The target is a RelE/ParE family toxin from a type II toxin-antitoxin system. Its site spans a helical surface, an adjoining strand and a loop, with hydrophobic side chains lying among charged ones.

Target sequence: MYRVEVKPSVWKDLRRLPAGMVARIRRWIDSLASNPFPNQCVKLSNAERLWRIRVGDYRIVYEVDTAARLVIVYYVRHRREVYRGI

Starting antibody Fv: VH: QVQLQQSGPRLVRPSQTLSLTCAISGDSITHMWYAWSWIRQSPSRGLEWLGRTYSQSPEYNDYAVSVKSRITVNPDTSRNQFTLQLNSVTPEDTALYYCAREGLGDSDSPGTFHYWGQGTLVTVSS VL: QSALTQPASVSGSPGQSITISCTGTSSDFGSYGYVSWYQQHPDKAPKVLLYEVSKRPSGVSSRFSGSKSGNTASLTISGLQAEDQADYHCSSDTSSGLIVFGGGTKLTVL

Folding the sequences together gives this model.
Amino acid sequence: MYRVEVKPSVWKDLRRLPAGMVARIRRWIDSLASNPFPNQCVKLSNAERLWRIRVGDYRIVYEVDTAARLVIVYYVRHRREVYRGI
Amino acid sequence: QVQLQQSGPRLVRPSQTLSLTCAISGDSITHMWYAWSWIRQSPSRGLEWLGRTYSQSPEYNDYAVSVKSRITVNPDTSRNQFTLQLNSVTPEDTALYYCAREGLGDSDSPGTFHYWGQGTLVTVSS
Amino acid sequence: QSALTQPASVSGSPGQSITISCTGTSSDFGSYGYVSWYQQHPDKAPKVLLYEVSKRPSGVSSRFSGSKSGNTASLTISGLQAEDQADYHCSSDTSSGLIVFGGGTKLTVL
């Protein structure tokens, strides 16, 4: 099992989303503890250890440290706004 | 079952620091869908949210504007508890202080407090 | 941050319905516009009655209902009972992410 942590930016991002989308995104984030590399994940080529999962029009961007067994979720953003500020 | 147990001194002298502790049982302070808040209540101002800690990211703590210059909320993950530190108190800081678990997601709506400590009446007086 | 505005007191007789208002600015209500309501009896911690404007936690009577129109949220207590005599507080997660409470409403059951 991986330890899953979220940055406060995630909670601020979720405030701007529809409630149904928040529920879906939370379920995906919780599931990263048992599987940080689901079939839907894509490695981001411009950053070491960064991955994303698509949820509707939104993207969950997270880091995986396999040695530490740690997942860090950085932000949840609309597909037009991803990959900034890291 | 989630329970919040408060402790700390009930009398504090003006200009000193008010410090209270909230011990958590039935949940982890590091639970990622909750923040941990302090709220106070006085007859003149009613309930007043003071601030929150995100525990694993305390550098991002949020504080009410009215106390921001004087307040710190410190998580202690090893003891599963968090503290309120309010500096330079005056008699106007006399209030009933509560800790509470604050929802950050769909399980508890953001800004909703389902679990409260028992309350600690703190008097600031010479 | 300004507090949410509630009437200082309301009263009603057993069996009646009463409504308590909670008014703020648009920035006092965050992106969801969610409001919570708390009941507080003397010498007790507040207890959540409603969250997400109108949702009741398990164990809260269906006599408590909530609504929101524009920048005014309302708590309605139907079939008023003597034990409903308490203080009632509204709260909101504001657009800045800070929390505000209303000034509180003292309900007297006559």
């Amino acid at each position: 099992m991986y330890r899953v942590e979220v940055k406060p930016s995630v909670w601020k991002d979720l405030r701007r989303l529809p409630a149904g989308m928040v529920a879906r995104i939370r379920r995906w984030i919780d599931s990263l503890a048992s599987n940080p590399f689901p079939n839907q994940c894509v490695k981001l080529s411009n950053a070491e250890r960064l991955w994303r999962i698509r949820v509707g029009d939104y993207r969950i961007v997270y880091e995986v440290d396999t040695a530490a067994r740690l997942v860090i979720v950085y932000y949840v953003r609309h597909r037009r706004e991803v990959y900034r500020g890291i | 079952q989630v329970q919040l147990q408060q402790s700390g001194p009930r009398l504090v002298r003006p200009s000193q620091t008010l410090s209270l502790t909230c011990a958590i049982s039935g949940d982890s302070i590091t639970h990622m869908w909750y923040a941990w808040s302090w709220i106070r209540q006085s007859p003149s101002r009613g309930l007043e949210w003071l601030g929150r800690t995100y525990s694993q990211s305390p550098e991002y703590n949020d504080y009410a504007v009215s106390v921001k210059s004087r307040i710190t909320v410190n998580p202690d993950t090893s003891r599963n508890q968090f503290t309120l530190q309010l500096n330079s108190v005056t008699p106007e800081d006399t209030a009933l202080y509560y800790c509470a678990r604050e929802g950050l997601g769909d399980s508890d709506s953001p800004g909703t407090f389902h679990y409260w400590g028992q309350g600690t009446l703190v008097t600031v007086s010479s | 941050q300004s507090a949410l505005t509630q009437p200082a007191s309301v009263s009603g007789s057993p069996g009646q319905s009463i409504t308590i208002s909670c008014t703020g600015t648009s920035s006092d209500f965050g992106s969801y516009g969610y409001v919570s309501w708390y009941q507080q009896h003397p010498d007790k911690a507040p207890k959540v009655l409603l969250y997400e404007v109108s949702k009741r936690p398990s164990g809260v009577s269906s006599r408590f209902s909530g609504s929101k129109s524009g920048n005014t949220a309302s708590l309605t207590i139907s079939g008023l009972q003597a034990e409903d005599q308490a203080d009632y507080h509204c709260s909101s997660d504001t657009s800045s992410g800070l929390i505000v409470f209303g000034g509180g409403t003292k309900l007297t059951v006559l």

Residues are numbered sequentially along each chain, not by an antibody scheme. At the start, heavy-chain M32 and W33 together cover target V4, V6, W11, L14, R26, I29 and D30, while the light chain meets target R15 and its neighbours. All structures and rankings here are computed, and none comes from a binding measurement. Each design mutates the running best, initially the starting antibody, and is compared with it.

## Design 1

Heavy-chain Y54 rests on target W11, and heavy-chain D106 on target A23. How do heavy-chain Y54F and D106L fare?

Prediction: The design ranks lower, so the starting antibody stays. No reliable pose emerges to show whether losing the hydroxyl or replacing the acid is responsible.

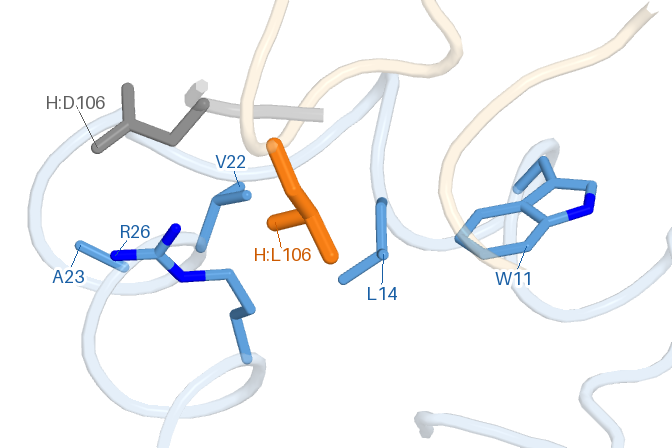
Heavy-chain D106L, with the old side chain gray, the new one orange, and target W11, L14, V22, A23 and R26 blue. Here and below, any dashes link polar atoms that lie close in one sampled model; the text counts only contacts that most of the models share.

## Design 2

Heavy-chain L104, in CDR-H3, lies against target W11, while light-chain K55 has no consistent target contact. What follows from heavy-chain L104W with light-chain K55A?

Prediction: This design ranks far higher and becomes the running best, carrying both mutations forward. Heavy-chain W104 touches target W11, L14, V22 and R26, with a backbone hydrogen bond to R26. Heavy-chain A35 now meets target W11 and light-chain D93 packs against target R15, although heavy-chain S107 loses its hydrogen bond to target R26. The broad indole probably fills a hydrophobic patch that leucine only partly covers. Light-chain A55 makes no steady contact, but the two mutations are not tested separately.

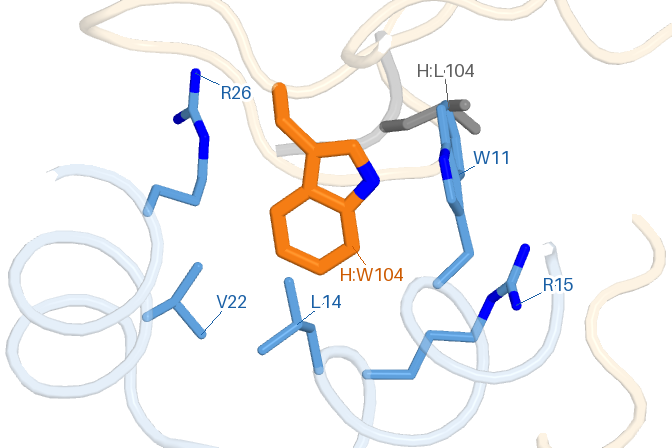
Heavy-chain L104W among target W11, L14, R15, V22 and R26.

## Design 3

Heavy-chain A35 touches target W11, heavy-chain Q56 touches target E5, and light-chain S31 grazes target R15 and R16. Where do heavy-chain A35T and Q56K with light-chain S31R rank?

Prediction: They rank higher, and all three enter the running best. Heavy-chain K56 forms a salt bridge with target E5, despite the like charge of target R3 nearby. Heavy-chain T35 stays on target W11, light-chain R31 only brushes target R16, and heavy-chain D108 gains contact with target A23. The new charge pair is a plausible contributor, though its share is unknown.

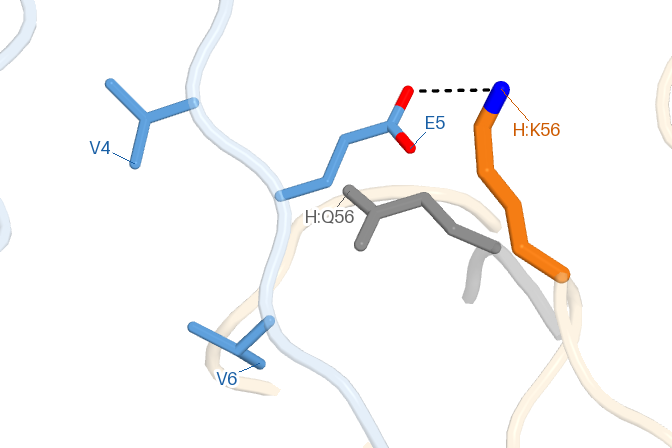
Heavy-chain Q56K beside target V4, E5 and V6.

## Design 4

Heavy-chain Y54 sits against target P8 and W11, and heavy-chain G105 skims target R26. What happens with heavy-chain Y54S and G105D?

Prediction: The pair ranks far lower and is dropped. The pose is uncertain, but serine may leave a gap where the ring was, or aspartate may restrict a loop that needs glycine's flexibility.

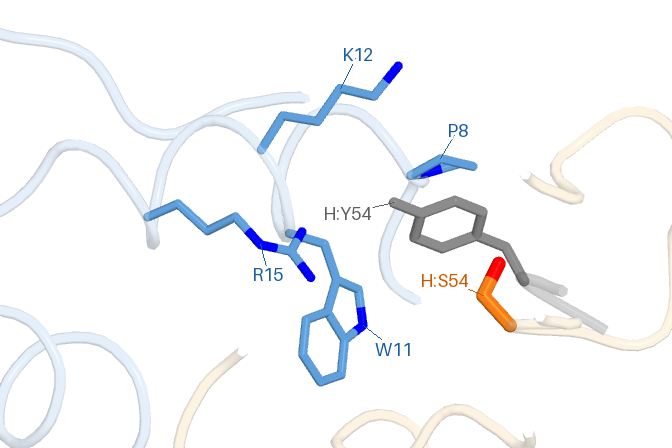
Heavy-chain Y54S near target P8, W11, K12 and R15.

## Design 5

Heavy-chain T35 contacts target W11, while heavy-chain W104 spans target W11, L14, R15, V22 and R26. How do heavy-chain T35S and W104L compare?

Prediction: They rank far lower, leaving the running best unchanged. The serine hardly reaches target W11. The leucine keeps target W11, L14, V22 and the backbone hydrogen bond, but no longer packs against R15 or R26. Heavy-chain D108 loses target A23 and a salt bridge to target R26, while light-chain E52 gains target A19. Shrinking both side chains probably loosens the fit.

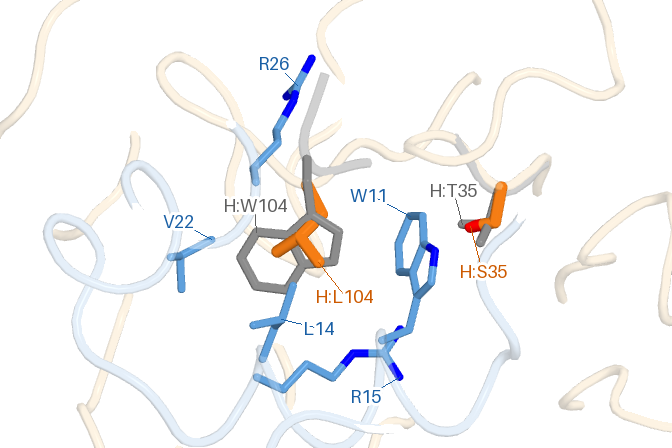
Heavy-chain W104L and T35S with target W11, L14, R15, V22 and R26.

## Design 6

Heavy-chain W33 lies on target L14, R26 and I29 and hydrogen-bonds to D30. Heavy-chain D108 touches target A19 and A23 and pairs with R26. Light-chain Y32 covers target R16, L17 and P18, hydrogen-bonding to the R16 backbone. What comes of heavy-chain W33V and D108G with light-chain Y32F?

Prediction: Ranking far lower, this design is set aside. It has no dependable pose. Each mutation removes a polar group, and valine also gives up much of the packing surface, so any could contribute.

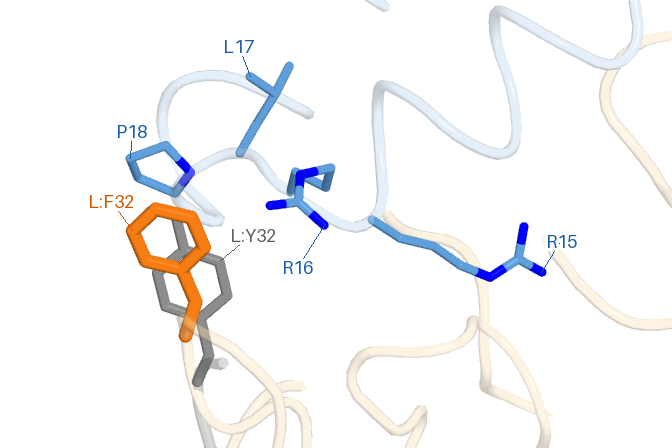
Light-chain Y32F alongside target R15, R16, L17 and P18.

## Design 7

Heavy-chain Y34 grazes target W11, heavy-chain W104 covers the patch between target W11 and R26, and light-chain Y32 lies along target R16 to P18. How do heavy-chain Y34W and W104R with light-chain Y32V fare?

Prediction: The combination ranks far lower and is not kept. Neither the arginine nor the valine holds a steady contact, the new tryptophan only skims target W11 and R26, and heavy-chain D108 loses its salt bridge. Arginine seems poorly suited to a hydrophobic patch flanked by target R15 and R26, though the lost tyrosine may matter too.

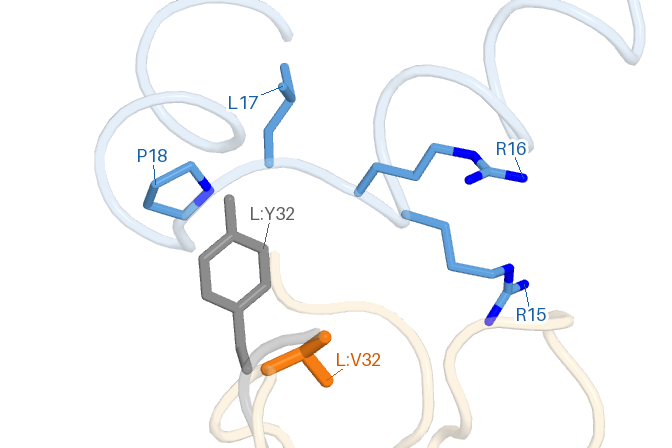
Light-chain Y32V next to target R15, R16, L17 and P18.

## Design 8

Heavy-chain K56 pairs with target E5 near R3, and light-chain R31 brushes target R16. What do heavy-chain K56R and light-chain R31Y do?

Prediction: The ranking is about level, and the running best stays. Heavy-chain R56 preserves the salt bridge, light-chain Y31 packs against target R16, and heavy-chain P110 loses contact with target R15. Either positive side chain appears able to serve target E5.

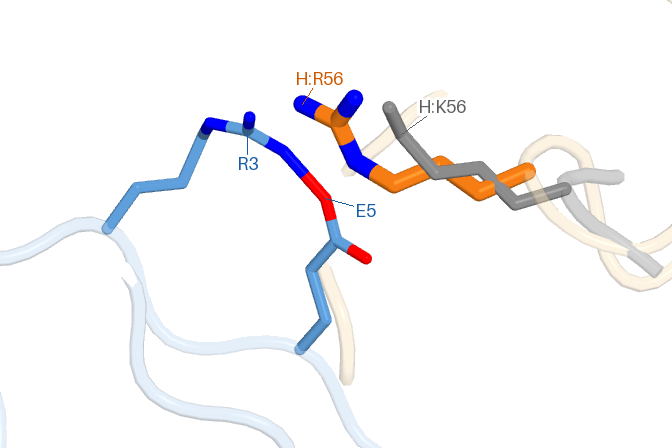
Heavy-chain K56R near target R3 and E5.

## Design 9

Heavy-chain W33 contacts target L14, R26, I29 and D30, and heavy-chain Y60 rests on target P8. Where do heavy-chain W33D and Y60I land?

Prediction: Far lower in rank, and both are discarded. The complex cannot be placed with confidence. Aspartate would bring a negative charge beside hydrophobic residues and target D30, a likely mismatch, while isoleucine gives up a ring against proline.

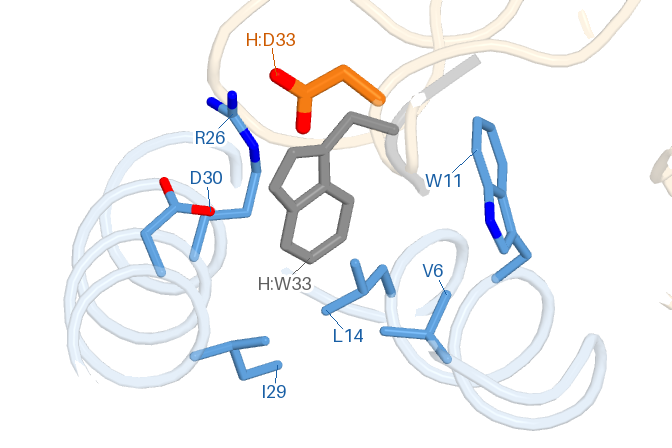
Heavy-chain W33D, laid onto the earlier design's pose, with target V6, W11, L14, R26, I29 and D30.

## Design 10

Heavy-chain W104 covers the patch around target L14, while heavy-chain D108 meets target A19, A23 and R26. What results from heavy-chain W104Q and D108E?

Prediction: The running best holds, as this design ranks far lower. Glutamine touches only target W11, and glutamate finds no stable partner. A flexible polar side chain probably cannot replace the indole, and keeping the negative charge does not suffice here to keep the salt bridge.

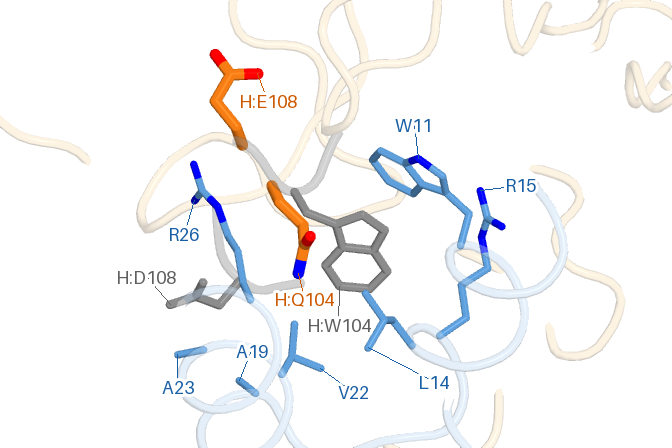
Heavy-chain W104Q and D108E with target W11, L14, R15, A19, V22, A23 and R26.

## Design 11

Heavy-chain S57 touches target P8, and heavy-chain G105 just reaches target R26. How do heavy-chain S57I and G105E rank?

Prediction: They rank far lower and are left behind, with no trustworthy pose to explain why. As in design 4, an acid replaces the glycine, hinting that the loop needs a small or flexible residue there. Isoleucine could also crowd target P8.

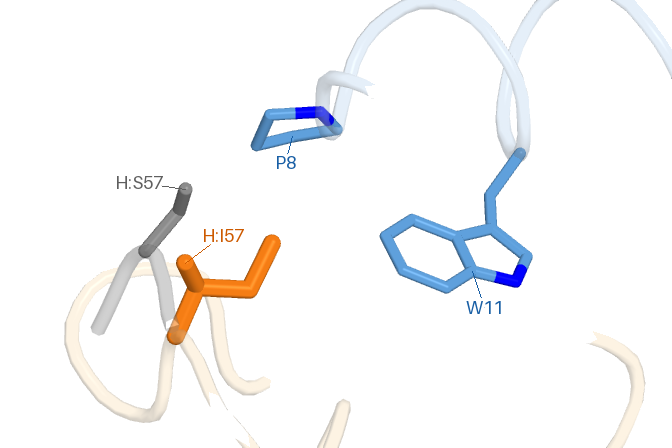
Heavy-chain S57I beside target P8 and W11.

## Design 12

Heavy-chain W33 packs against target L14, R26 and I29 while bonding to D30, and light-chain D93 forms a salt bridge with target R15. What is the effect of heavy-chain W33Y and light-chain D93E?

Prediction: Although both mutations are conservative, the design ranks far lower and is dropped. Its pose is unresolved. Exact shape and reach may matter at one or both positions, beyond being aromatic or acidic.

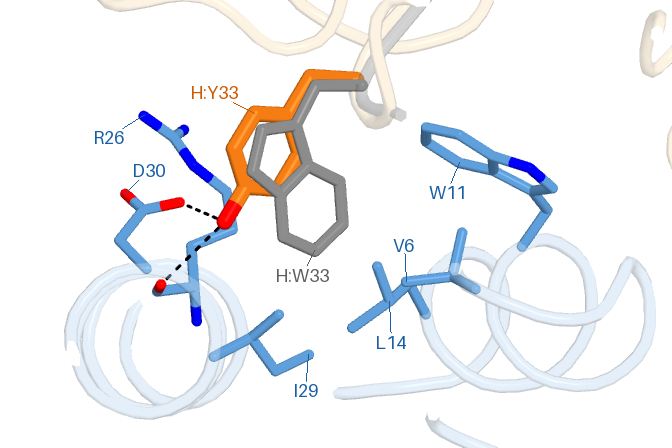
Heavy-chain W33Y among target V6, W11, L14, R26, I29 and D30.

## Design 13

Heavy-chain G103 lightly touches target W11, and heavy-chain D108 contacts target A19, A23 and R26. What happens with heavy-chain G103P and D108G?

Prediction: This pair ranks far lower and is not carried forward. Neither new residue keeps a steady hold on the target. Glycine cannot form the salt bridge, and proline may reshape CDR-H3 right beside heavy-chain W104.

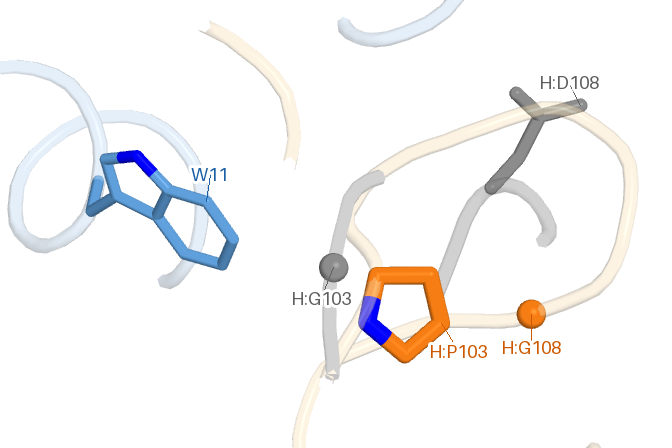
Heavy-chain D108G and G103P with target W11, the old binder laid onto the new pose.

## Design 14

Heavy-chain W104 touches target W11, L14, R15, V22 and R26, whereas light-chain A55 has no regular contact. How do heavy-chain W104L and light-chain A55K compare?

Prediction: Reversing design 2 ranks lower, so the running best stands. Leucine retains target W11, L14 and the backbone hydrogen bond to R26, but heavy-chain D108 loses target A23 and R26. With the lysine making no steady contact, the lost indole is the likelier cause.

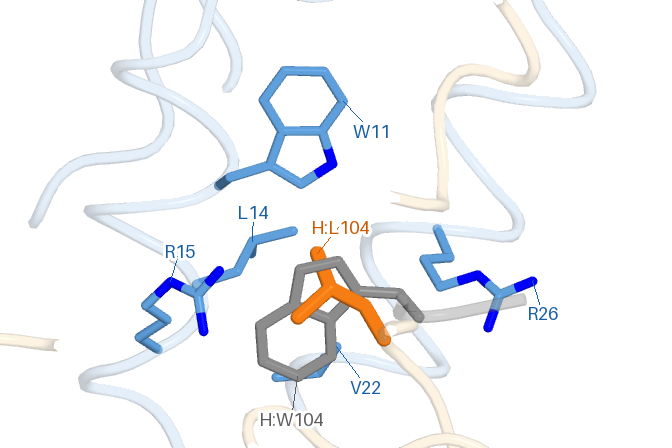
Heavy-chain W104L against target W11, L14, R15, V22 and R26.

## Design 15

Heavy-chain Y54 contacts target P8 and W11, heavy-chain Y60 contacts target P8, and heavy-chain G103 grazes target W11. What follows from heavy-chain Y54K, Y60K and G103P?

Prediction: Together they rank far lower, and none is kept. Without a reliable pose, the reasons are tentative: the lysines replace flat rings with positive charges near target K7 and K12, and proline constrains the loop.

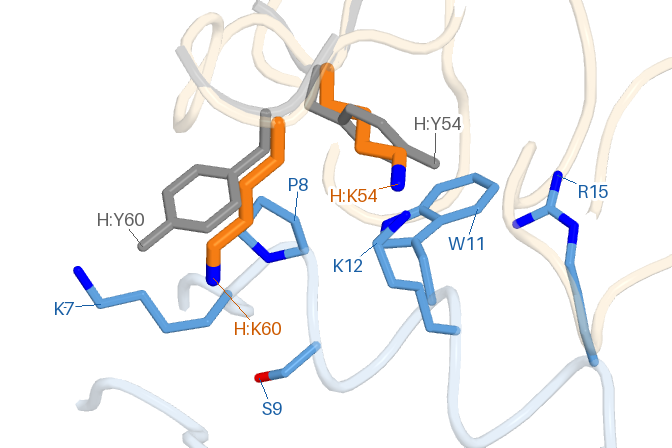
Heavy-chain Y54K and Y60K, laid onto the earlier design's pose, with target K7, P8, S9, W11, K12 and R15.

## Design 16

Heavy-chain W104 spans the patch from target W11 to R26, and heavy-chain D108 meets target A19, A23 and R26. Where do heavy-chain W104L and D108E rank?

Prediction: They rank lower than the running best, which remains. Leucine holds target W11, L14 and the backbone hydrogen bond, while glutamate has no lasting contact. The salt bridge also vanishes in designs 5 and 14, where aspartate is retained, so the tryptophan may help position the acid.

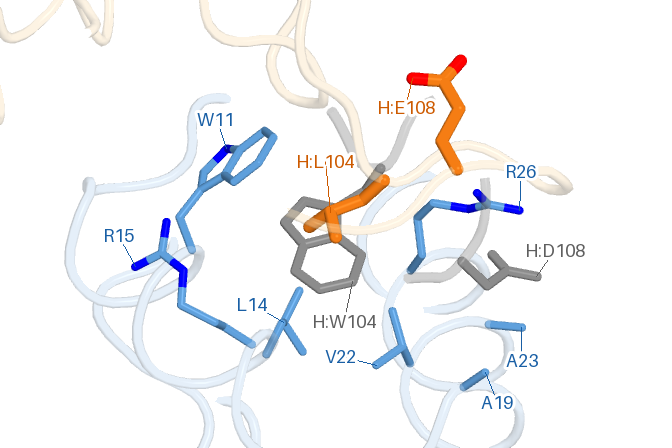
Heavy-chain W104L and D108E with target W11, L14, R15, A19, V22, A23 and R26.

## What the predictions favor

Design 3 is the overall best, carrying heavy-chain A35T, Q56K and L104W with light-chain S31R and K55A. It ranks far higher than the start, and its interface is predicted with moderate confidence.

Final sequence: VH: QVQLQQSGPRLVRPSQTLSLTCAISGDSITHMWYTWSWIRQSPSRGLEWLGRTYSKSPEYNDYAVSVKSRITVNPDTSRNQFTLQLNSVTPEDTALYYCAREGWGDSDSPGTFHYWGQGTLVTVSS VL: QSALTQPASVSGSPGQSITISCTGTSSDFGRYGYVSWYQQHPDKAPKVLLYEVSARPSGVSSRFSGSKSGNTASLTISGLQAEDQADYHCSSDTSSGLIVFGGGTKLTVL

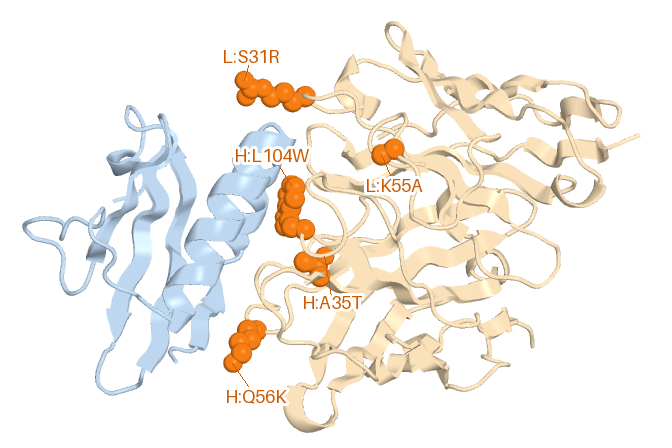
The whole final complex, with the target pale blue, the binder pale orange and side chains that differ from the start as orange spheres.

Because the mutations come in groups, preferences at single positions are inferences. The predictions favor tryptophans at heavy-chain 33 and 104, together covering target W11, L14, V22, R26 and I29, with heavy-chain M32 against target V4 and V6. They favor tyrosines at heavy-chain 54 and 60 around target P8, and at light-chain 32 along target R16 to P18.

Around this core, they favor matched charges: lysine or arginine at heavy-chain 56 for target E5, aspartate at heavy-chain 108 for target R26, and heavy-chain E102 and light-chain D93 for target R15. Light-chain 31 appears more tolerant. The changes to avoid, by these predictions, are shrinking the interface aromatics, replacing them with polar or charged residues, and putting proline at heavy-chain G103 or an acid at heavy-chain G105.